# Reshaping a minibinder against a Roseovarius YPEB domain protein

The target is the peptidase propeptide and YPEB domain-containing protein from Roseovarius, or possibly one domain of it.

Target sequence: MTRIIALALAITAGTMAQASDNYIKIDPAKIQQIETLLTEQGYDVRKIEMDDGLYEADALKDGARYEFNLLRDLSVMETELAKAEQIRTLLTEQGYDLQKVEMDDGRYEAYALKDGVRYEIDLSRDLTVVKTEIDD

Starting binder: PSEKELVARAISELIEEIKRIPEPSERMPRLNILAEILDIAAENGLIEIDDAKSLVKRIYKVMKEIEEELARQQ

Predicted structure:
């Protein structure tokens, strides 16, 4: 309780003077930032939109589709890009032909082929496989 | 509960408290402030990012409902 009160006081002093009534509005500068970072990492950006208060970026890299679901402040974007590469490496080393990855910080879903069979693979934030099932 | 859990609970409770304000035009500015607080908390690692994304979606939904309510008052 005491720590929450101190946090609320610090945030109130800093953020109430900066409050915006445009929280749900798309910011073109954020779209440009997302596109630049993805392009710098070798992605072919297909689409960026706002959905449910998050930026959704749809991009292609190395024959696979990636969906990134990013907070408005983009604070975790570089970490998500690094994890996307780790997931690709991990699954490719296990013999999967990666088709699509949905990147939702802490919840990752990969869709891949192995020996002609389609799999849905769920990974945790630390990239531990938590579920593997055949995707008929 | 962890400090991150306490932050997430506090923001969640504030959303529900704001929802109880009778006048929708009074709810919207408070939700905007809370959303900025949530952005800063996430940026500074004060909340689990999964929780931040869930709360963002919740705030967004409430804001859309307020917009619909305000439109009906026309």
């Amino acid at each position: 309780m005491t720590r929450i009160i101190a946090l609320a006081l610090a945030i109130t002093a800093g953020t109430m003077a900066q409050a915006s009534d445009n929280y749900i509005k798309i910011d073109p500068a954020k779209i440009q930032q997302i596109e630049t970072l993805l392009t710098e990492q070798g992605y072919d950006v297909r689409k960026i939109e706002m959905d449910d208060g998050l930026y959704e970026a749809d991009a292609l890299k190395d024959g696979a589709r990636y969906e990134f679901n990013l907070l408005r402040d983009l604070s975790v974007m570089e970490t998500e890009l690094a994890k996307a590469e780790q997931i690709r490496t991990l699954l490719t080393e296990q013999g999967y032909d990666l088709q699509k990855v949905e990147m939702d910080d802490g919840r990752y879903e990969a869709y891949a082929l192995k020996d002609g069979v389609r799999y849905e693979i769920d990974l945790s934030r630390d990239l531990t496989v938590v579920k593997t099932e055949i995707d008929d | 509960p962890s400090e991150k859990e306490l932050v997430a609970r506090a923001i969640s409770e504030l959303i529900e408290e704001i929802k109880r304000i009778p006048e929708p035009s009074e709810r919207m500015p408070r939700l905007n402030i809370l959303a900025e607080i949530l952005d800063i908390a996430a940026e500074n690692g004060l909340i689990e990012i999964d929780d931040a994304k869930s709360l963002v979606k919740r705030i967004y939904k409430v804001m859309k409902e307020i917009e619909e309510e305000l439109a009906r008052q026309q």

Every structure and binding outcome here comes from prediction, and nothing has been measured.

## The binder's second and third helices

The first mutant carries Ile37Lys in helix 2. The starting binder, our initial template, has no reliable placement on the target, so Ile37 has no assignable partners. Predicted binding deteriorates. The mutant cannot be placed either, leaving no contacts to explain the loss.

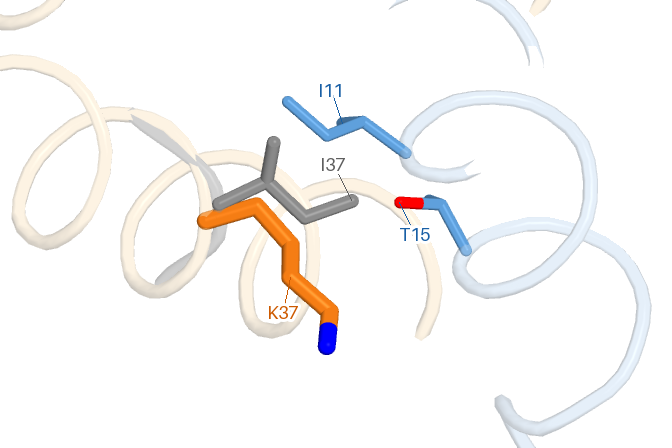
Ile37Lys near target Ile11 and Thr15, with the old binder overlaid on the new pose, the old side chain gray, the new one orange and target residues blue. Here and below, any dashes link polar atoms that lie close in one sampled model; the discussion ignores those that don't recur across predictions.

Val7Asn in helix 1 comes with Glu43Trp in helix 2, again at positions with unknown partners. This binder is expected to engage the target less tightly than the template does. Its docking remains uncertain, and both substitutions are dropped.

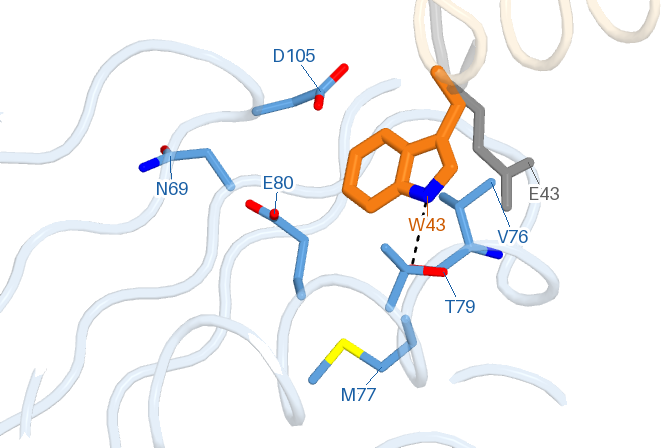
Glu43Trp near target Asn69, Val76 and Glu80, with the old binder overlaid on the new pose.

Glu67Asn removes a charge from helix 3, whose contacts are still undefined. The model reports essentially unaltered binding. No dependable pose emerges, and we keep the starting template.

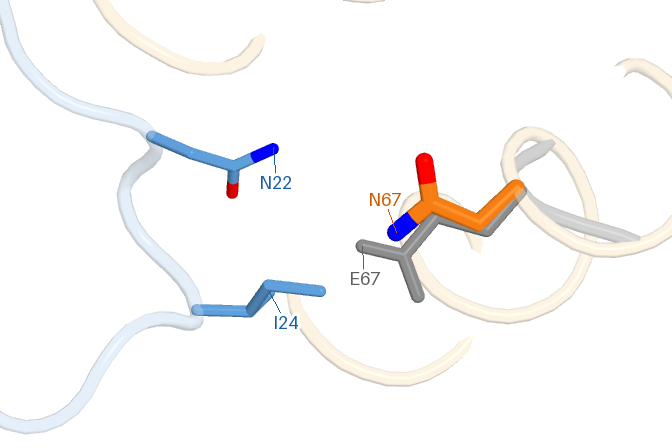
Glu67Asn near target Asn22 and Ile24, with the old binder overlaid on the new pose.

Lys61Arg and Met63Gln change two more helix 3 residues without known partners. The mutant is predicted to outperform the template by a wide margin, and replaces it. We now have a credible pose, in which binder Gln63 lies against target Asn22 and Ile24 and hydrogen-bonds to the backbone of target Tyr23, while Arg61 makes no consistent contact. An amide can pair with exposed loop backbone as methionine cannot, a plausible source of the gain, although neither substitution is tested alone.

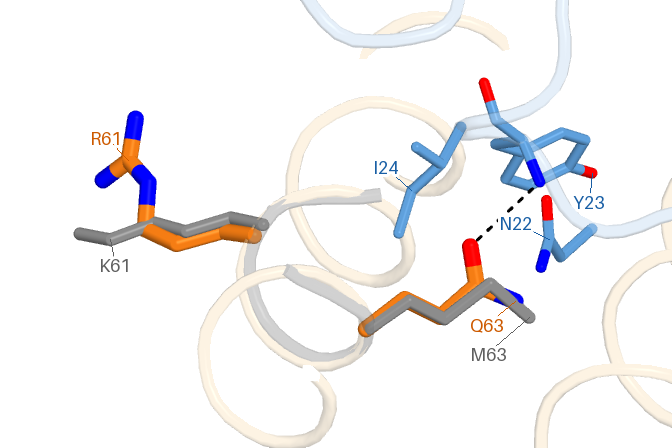
Met63Gln and Lys61Arg with target Asn22, Tyr23 and Ile24, the old binder overlaid on the new pose.

## Helix 3 against target Val76 and Leu54

Ile49Val shortens a helix 3 side chain that rests on target Val76. Computed binding improves, and this mutant becomes the template. Valine keeps the same partner, so perhaps it simply fits the space more comfortably.

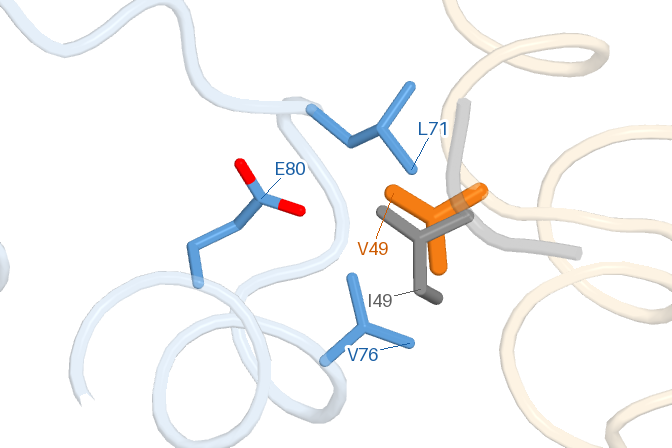
Ile49Val beside target Leu71, Val76 and Glu80.

Next come Lys53Phe and Val56Met. Binder Lys53 lies against target Leu54, Leu71 and Asp105, hydrogen-bonds to the Asn69 backbone and forms a salt bridge with Glu80; binder Val56 meets target Tyr23, Gly53 and Leu54. The mutant is modelled to bind far less tightly than the template, and loses its defined pose. Lost polar bonds or crowding by methionine could be responsible, but the pair does not distinguish them.

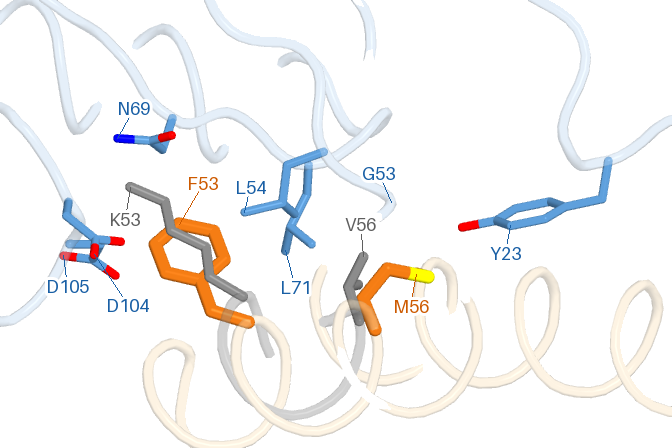
Lys53Phe and Val56Met among target Tyr23, Leu54, Leu71 and Asp105.

Arg30Val, Leu34Phe and Leu38Ile in helix 2 accompany Lys57Phe. Arg30 and Leu34 have no stable partners, Leu38 grazes target Tyr23, and binder Lys57 contacts target Asp52 and Leu54 while forming salt bridges with Asp104 and Asp105. The prediction is severely impaired binding, with no reliable docking. Phenylalanine seems a poor match for that acidic patch, though the other substitutions may contribute.

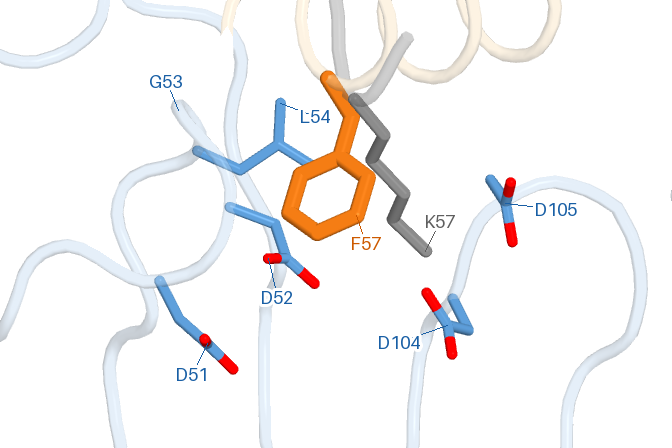
Lys57Phe near target Asp52, Asp104 and Asp105, with the mutant overlaid on the template's pose.

## Binder position 30 in helix 2

Arg30Gln alone changes this arginine, which has no lasting hold on the target. In the prediction, the mutant falls far short of the template. Glutamine finds no partner either, but binder Asp50 loses its salt bridge to target Lys83 and hydrogen bond to Tyr108, along with its proximity to the like-charged Glu80. The effect appears indirect.

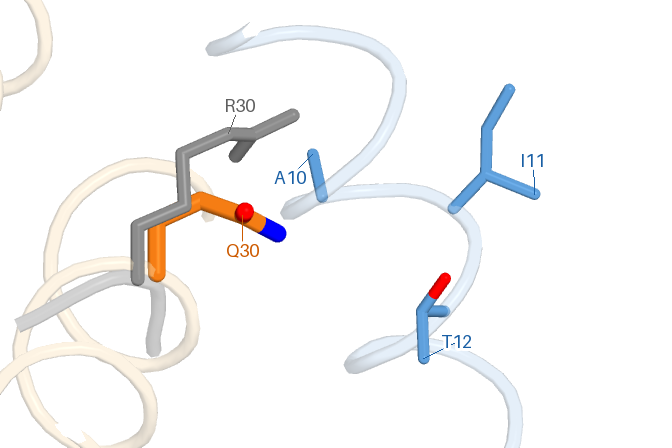
Arg30Gln with target Ala10, Ile11 and Thr12.

Arg30Tyr puts a ring at the same unengaged position. Modelled binding weakens. Tyrosine makes no stable contact, and binder Asp50 loses the same bonds. Binder Ala35 also gives up its backbone hydrogen bond to target Tyr23, although helix 2 gains packing against target Met16, Tyr23 and Ile24. Local contacts do not explain the preference for arginine.

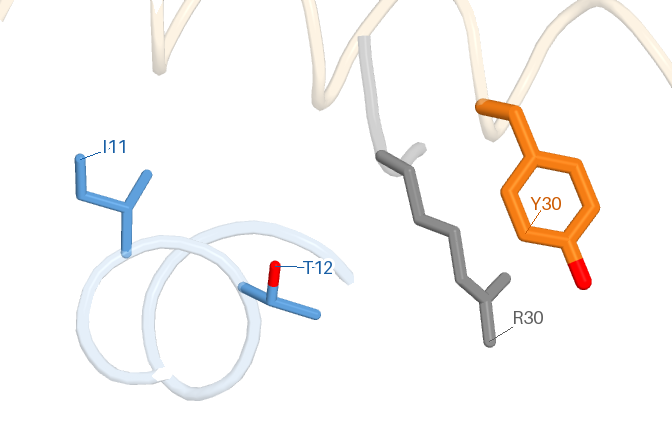
Arg30Tyr with target Ile11 and Thr12.

## The target loops along helix 3

Val56Ile enlarges the binder side chain that sits against target Tyr23, Gly53 and Leu54. This binder is predicted to engage much less tightly than the template. The pose shifts, with the isoleucine now on target Ile24 and Leu54. Despite new contacts elsewhere, binder Asn32 leaves target Asn22, and binder Ala35 leaves target Tyr23. Together with the methionine mutant, this suggests little spare room at position 56.

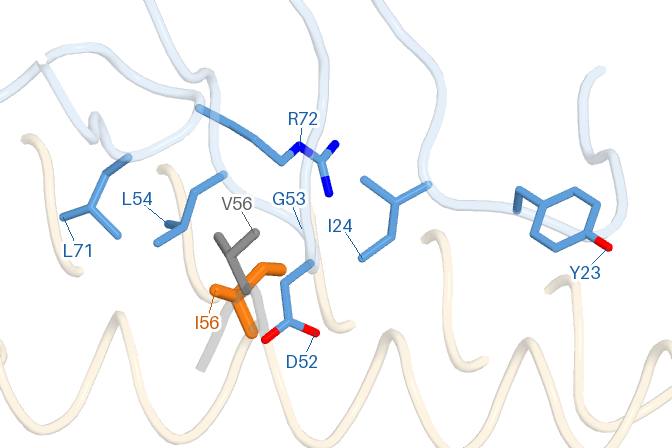
Val56Ile among target Tyr23, Ile24, Gly53 and Leu54.

Asp50Ser is paired with Arg61Lys. Binder Asp50 forms salt bridges with target Lys83 and Arg125, hydrogen-bonds to Tyr108 and touches Asp105 and Gly106; binder Arg61 only brushes target Asp52. The model gives impaired binding. Serine manages just a hydrogen bond to target Arg125, the lysine has no regular partner, and helix 2 loses contacts with target Asn22 and Arg72. Removing an acid from two basic partners is a likely cost, though it is not isolated here.

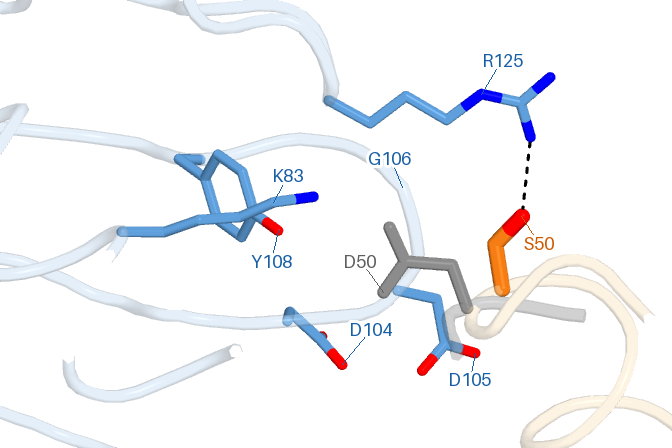
Asp50Ser near target Lys83, Tyr108 and Arg125.

Arg30Phe, Leu34Met, Ala42Phe and Tyr60Lys come together. The first two positions lack stable contacts, Ala42 skims target Leu71 and Val76, and binder Tyr60 lies across target Tyr23, Ile24, Asp52 and Gly53. The mutant is computed to underperform the template greatly, and cannot be placed reliably. Losing a ring that spans two loops could explain this, but so could losing Arg30 or adding bulk at position 42.

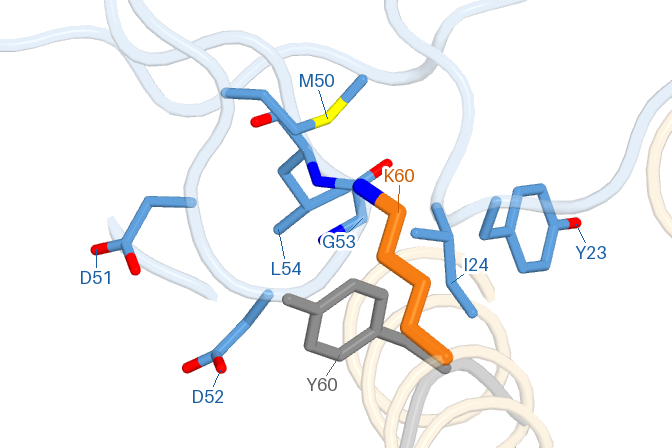
Tyr60Lys near target Tyr23, Ile24, Asp52 and Gly53, with the mutant overlaid on the template's pose.

## Helix 1 and the charged contacts

Leu14Asn changes a helix 1 residue with no persistent target contact. Predicted binding holds steady, and the template stays. Asparagine is likewise unengaged. Binder Glu43 gains a backbone hydrogen bond to target Asp73 while binder Glu36 loses its salt bridge to target Arg72, possibly an even trade.

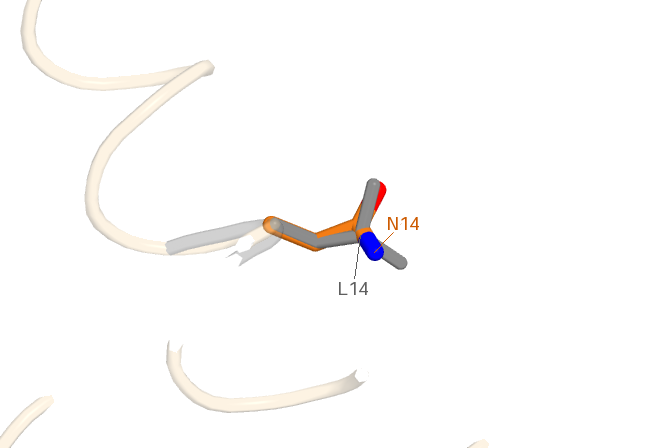
Leu14Asn, with the old binder overlaid on the new pose and no target residue close enough to draw.

Ala42Arg and Lys57Trp replace the alanine near target Leu71 and Val76 and the lysine paired with target Asp104 and Asp105. Expected binding is far looser than the template's, and no trustworthy pose remains. As with phenylalanine, an aromatic residue at 57 cannot supply the salt bridges, though arginine may also be too large for position 42.

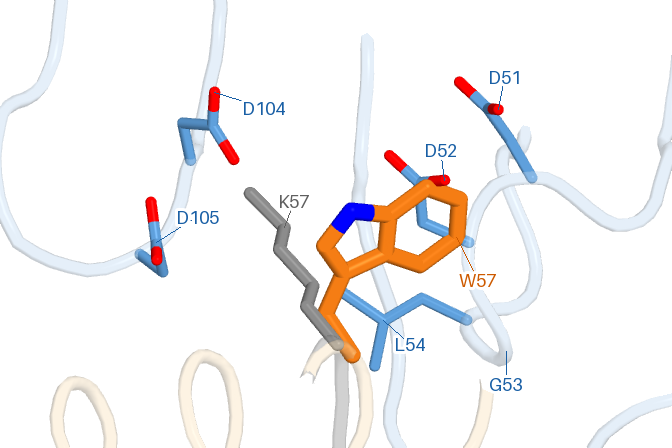
Lys57Trp near target Asp52, Asp104 and Asp105, with the mutant overlaid on the template's pose.

Arg30Lys and Asp51Asn alter the unengaged arginine and a helix 3 acid that pairs with target Arg125. The calculation shows sharply impaired binding. Neither new residue holds a contact, and binder Asp50 loses target Lys83 and Gly106. The missing acid may matter, but the Lys83 bridge also disappears when Arg30 alone changes, so positive charge at 30 may be insufficient.

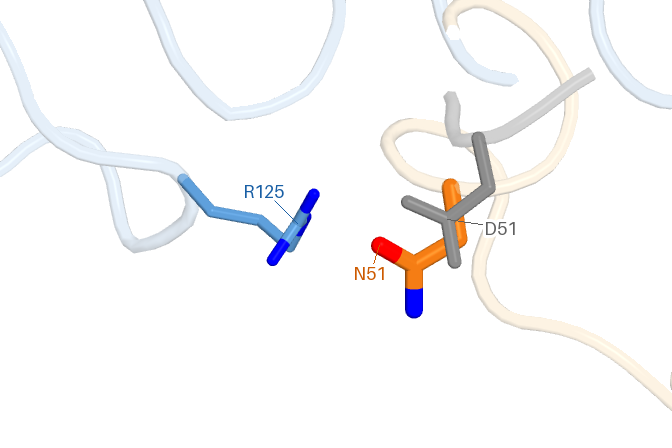
Asp51Asn beside target Arg125.

## Helix 2 and the target's Tyr23 and Asp73 loops

Asn32His replaces a binder residue nestled against target Asp21 and Asn22. The mutant is predicted to perform far below the template. Histidine contacts target Tyr23 instead, and the pose shifts: binder Ala35, Val56 and Ile59 lose interactions with that tyrosine as new ones form with target Ile24. The smaller amide probably fits this loop better than a ring.

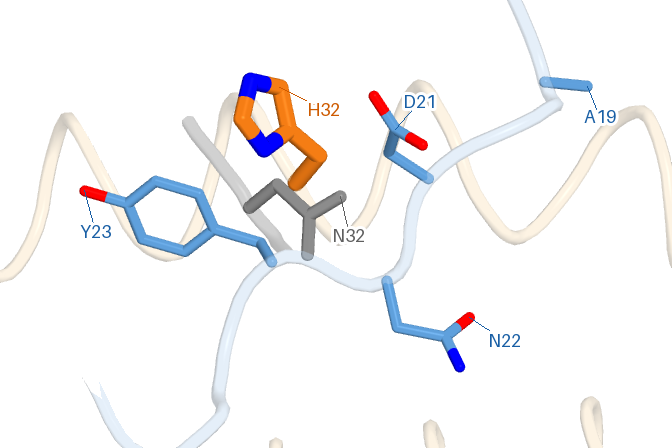
Asn32His beside target Asp21, Asn22 and Tyr23.

Ala35Val, Ala42Val, Lys53Phe and Glu68Ala are combined. Binder Ala35 touches target Tyr23 and hydrogen-bonds to it through its own backbone, and binder Ala42 lightly meets target Leu71 and Val76. Binder Lys53 lies on target Leu54, Leu71 and Asp105 with polar links to Asn69 and Glu80, while binder Glu68 has no stable partner. Predicted binding improves, making this the template.

In a shifted pose, binder Val35 meets target Asn22 and Ile24, binder Val42 meets target Asp73, and the phenylalanine keeps the lysine's packing partners. Binder Asn32 gains hydrogen bonds to the backbone of target Ser20, Asn22 and Tyr23, though some contacts with target Arg72 go. Binder Glu43 also escapes a close approach to like-charged target Asp73. A ring should suit the two leucines, but no single substitution can take the credit. Since Lys53Phe is tolerated here, its earlier failure may reflect Val56Met or the different context.

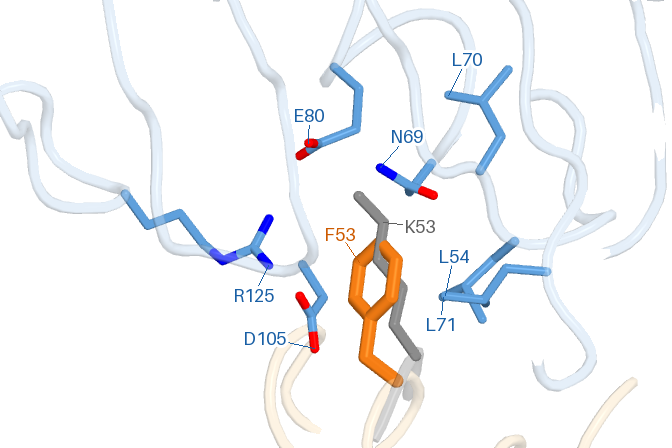
Lys53Phe among target Leu54, Asn69, Leu71 and Asp105.

Glu43His and Ile59Met change a glutamate that now grazes target Asp73 and a helix 3 isoleucine resting on target Ile24. The binder is modelled to engage less tightly than the template. Histidine hydrogen-bonds to target Asp73, but methionine scarcely reaches target Ile24, and binder Val35 loses target Asn22. Looser packing on this loop may outweigh the new bond.

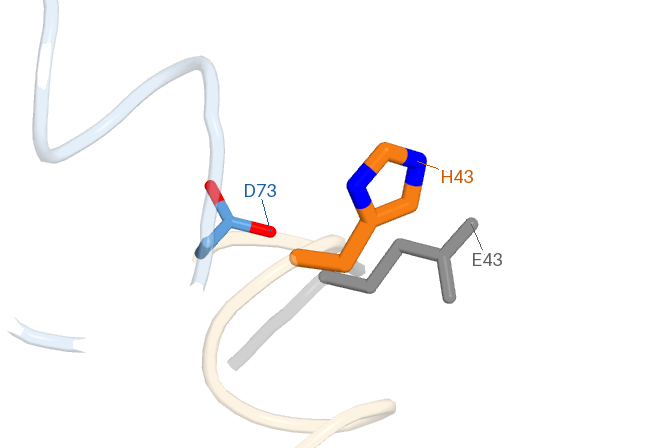
Glu43His beside target Asp73.

## The whole interface

The best design carries Ala35Val, Ala42Val, Ile49Val, Lys53Phe, Lys61Arg, Met63Gln and Glu68Ala. It has a confidently modelled interface and far better predicted binding than the starting binder.

Final binder: PSEKELVARAISELIEEIKRIPEPSERMPRLNILVEILDIAVENGLIEVDDAFSLVKRIYRVQKEIEAELARQQ

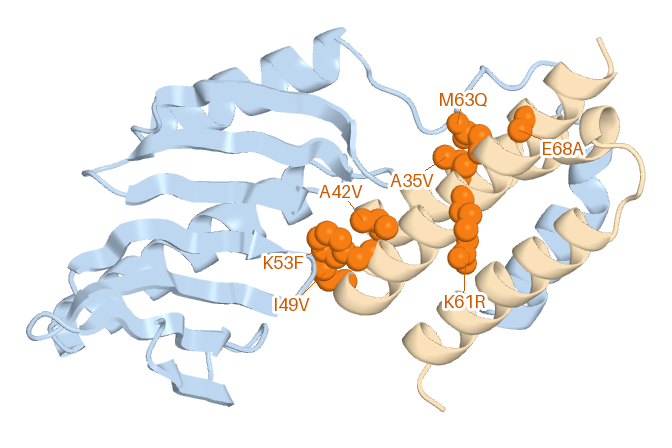
The final complex, with the target pale blue, the binder pale orange and side chains that differ from the start as orange spheres.

The predictions favor a binder that holds the target's Ser20 to Ile24 loop with amides at positions 32 and 63, which hydrogen-bond to its backbone, and branched hydrophobic residues at 35 and 59, which pack against it. Binder Tyr60 links that loop to target Asp52 and Gly53. Around target Leu54, Leu71 and Val76, the favored combination is compact valines at binder positions 42, 49 and 56, with phenylalanine at 53. Complementary charges complete the site: binder Asp39 with target Arg72, binder Asp50 with target Arg125, and binder Lys57 with target Asp105.

The predictions argue against extra bulk at 56, histidine at 32 and replacing Arg30, even though that arginine has no stable target contact. They also disfavor lysine at 37, where the final binder's isoleucine rests on target Leu9. More tentatively, because these substitutions appear only in combinations, they discourage large residues at 42, aromatics at 57, methionine at 59, lysine at 60 and neutralizing the acids at 50 and 51.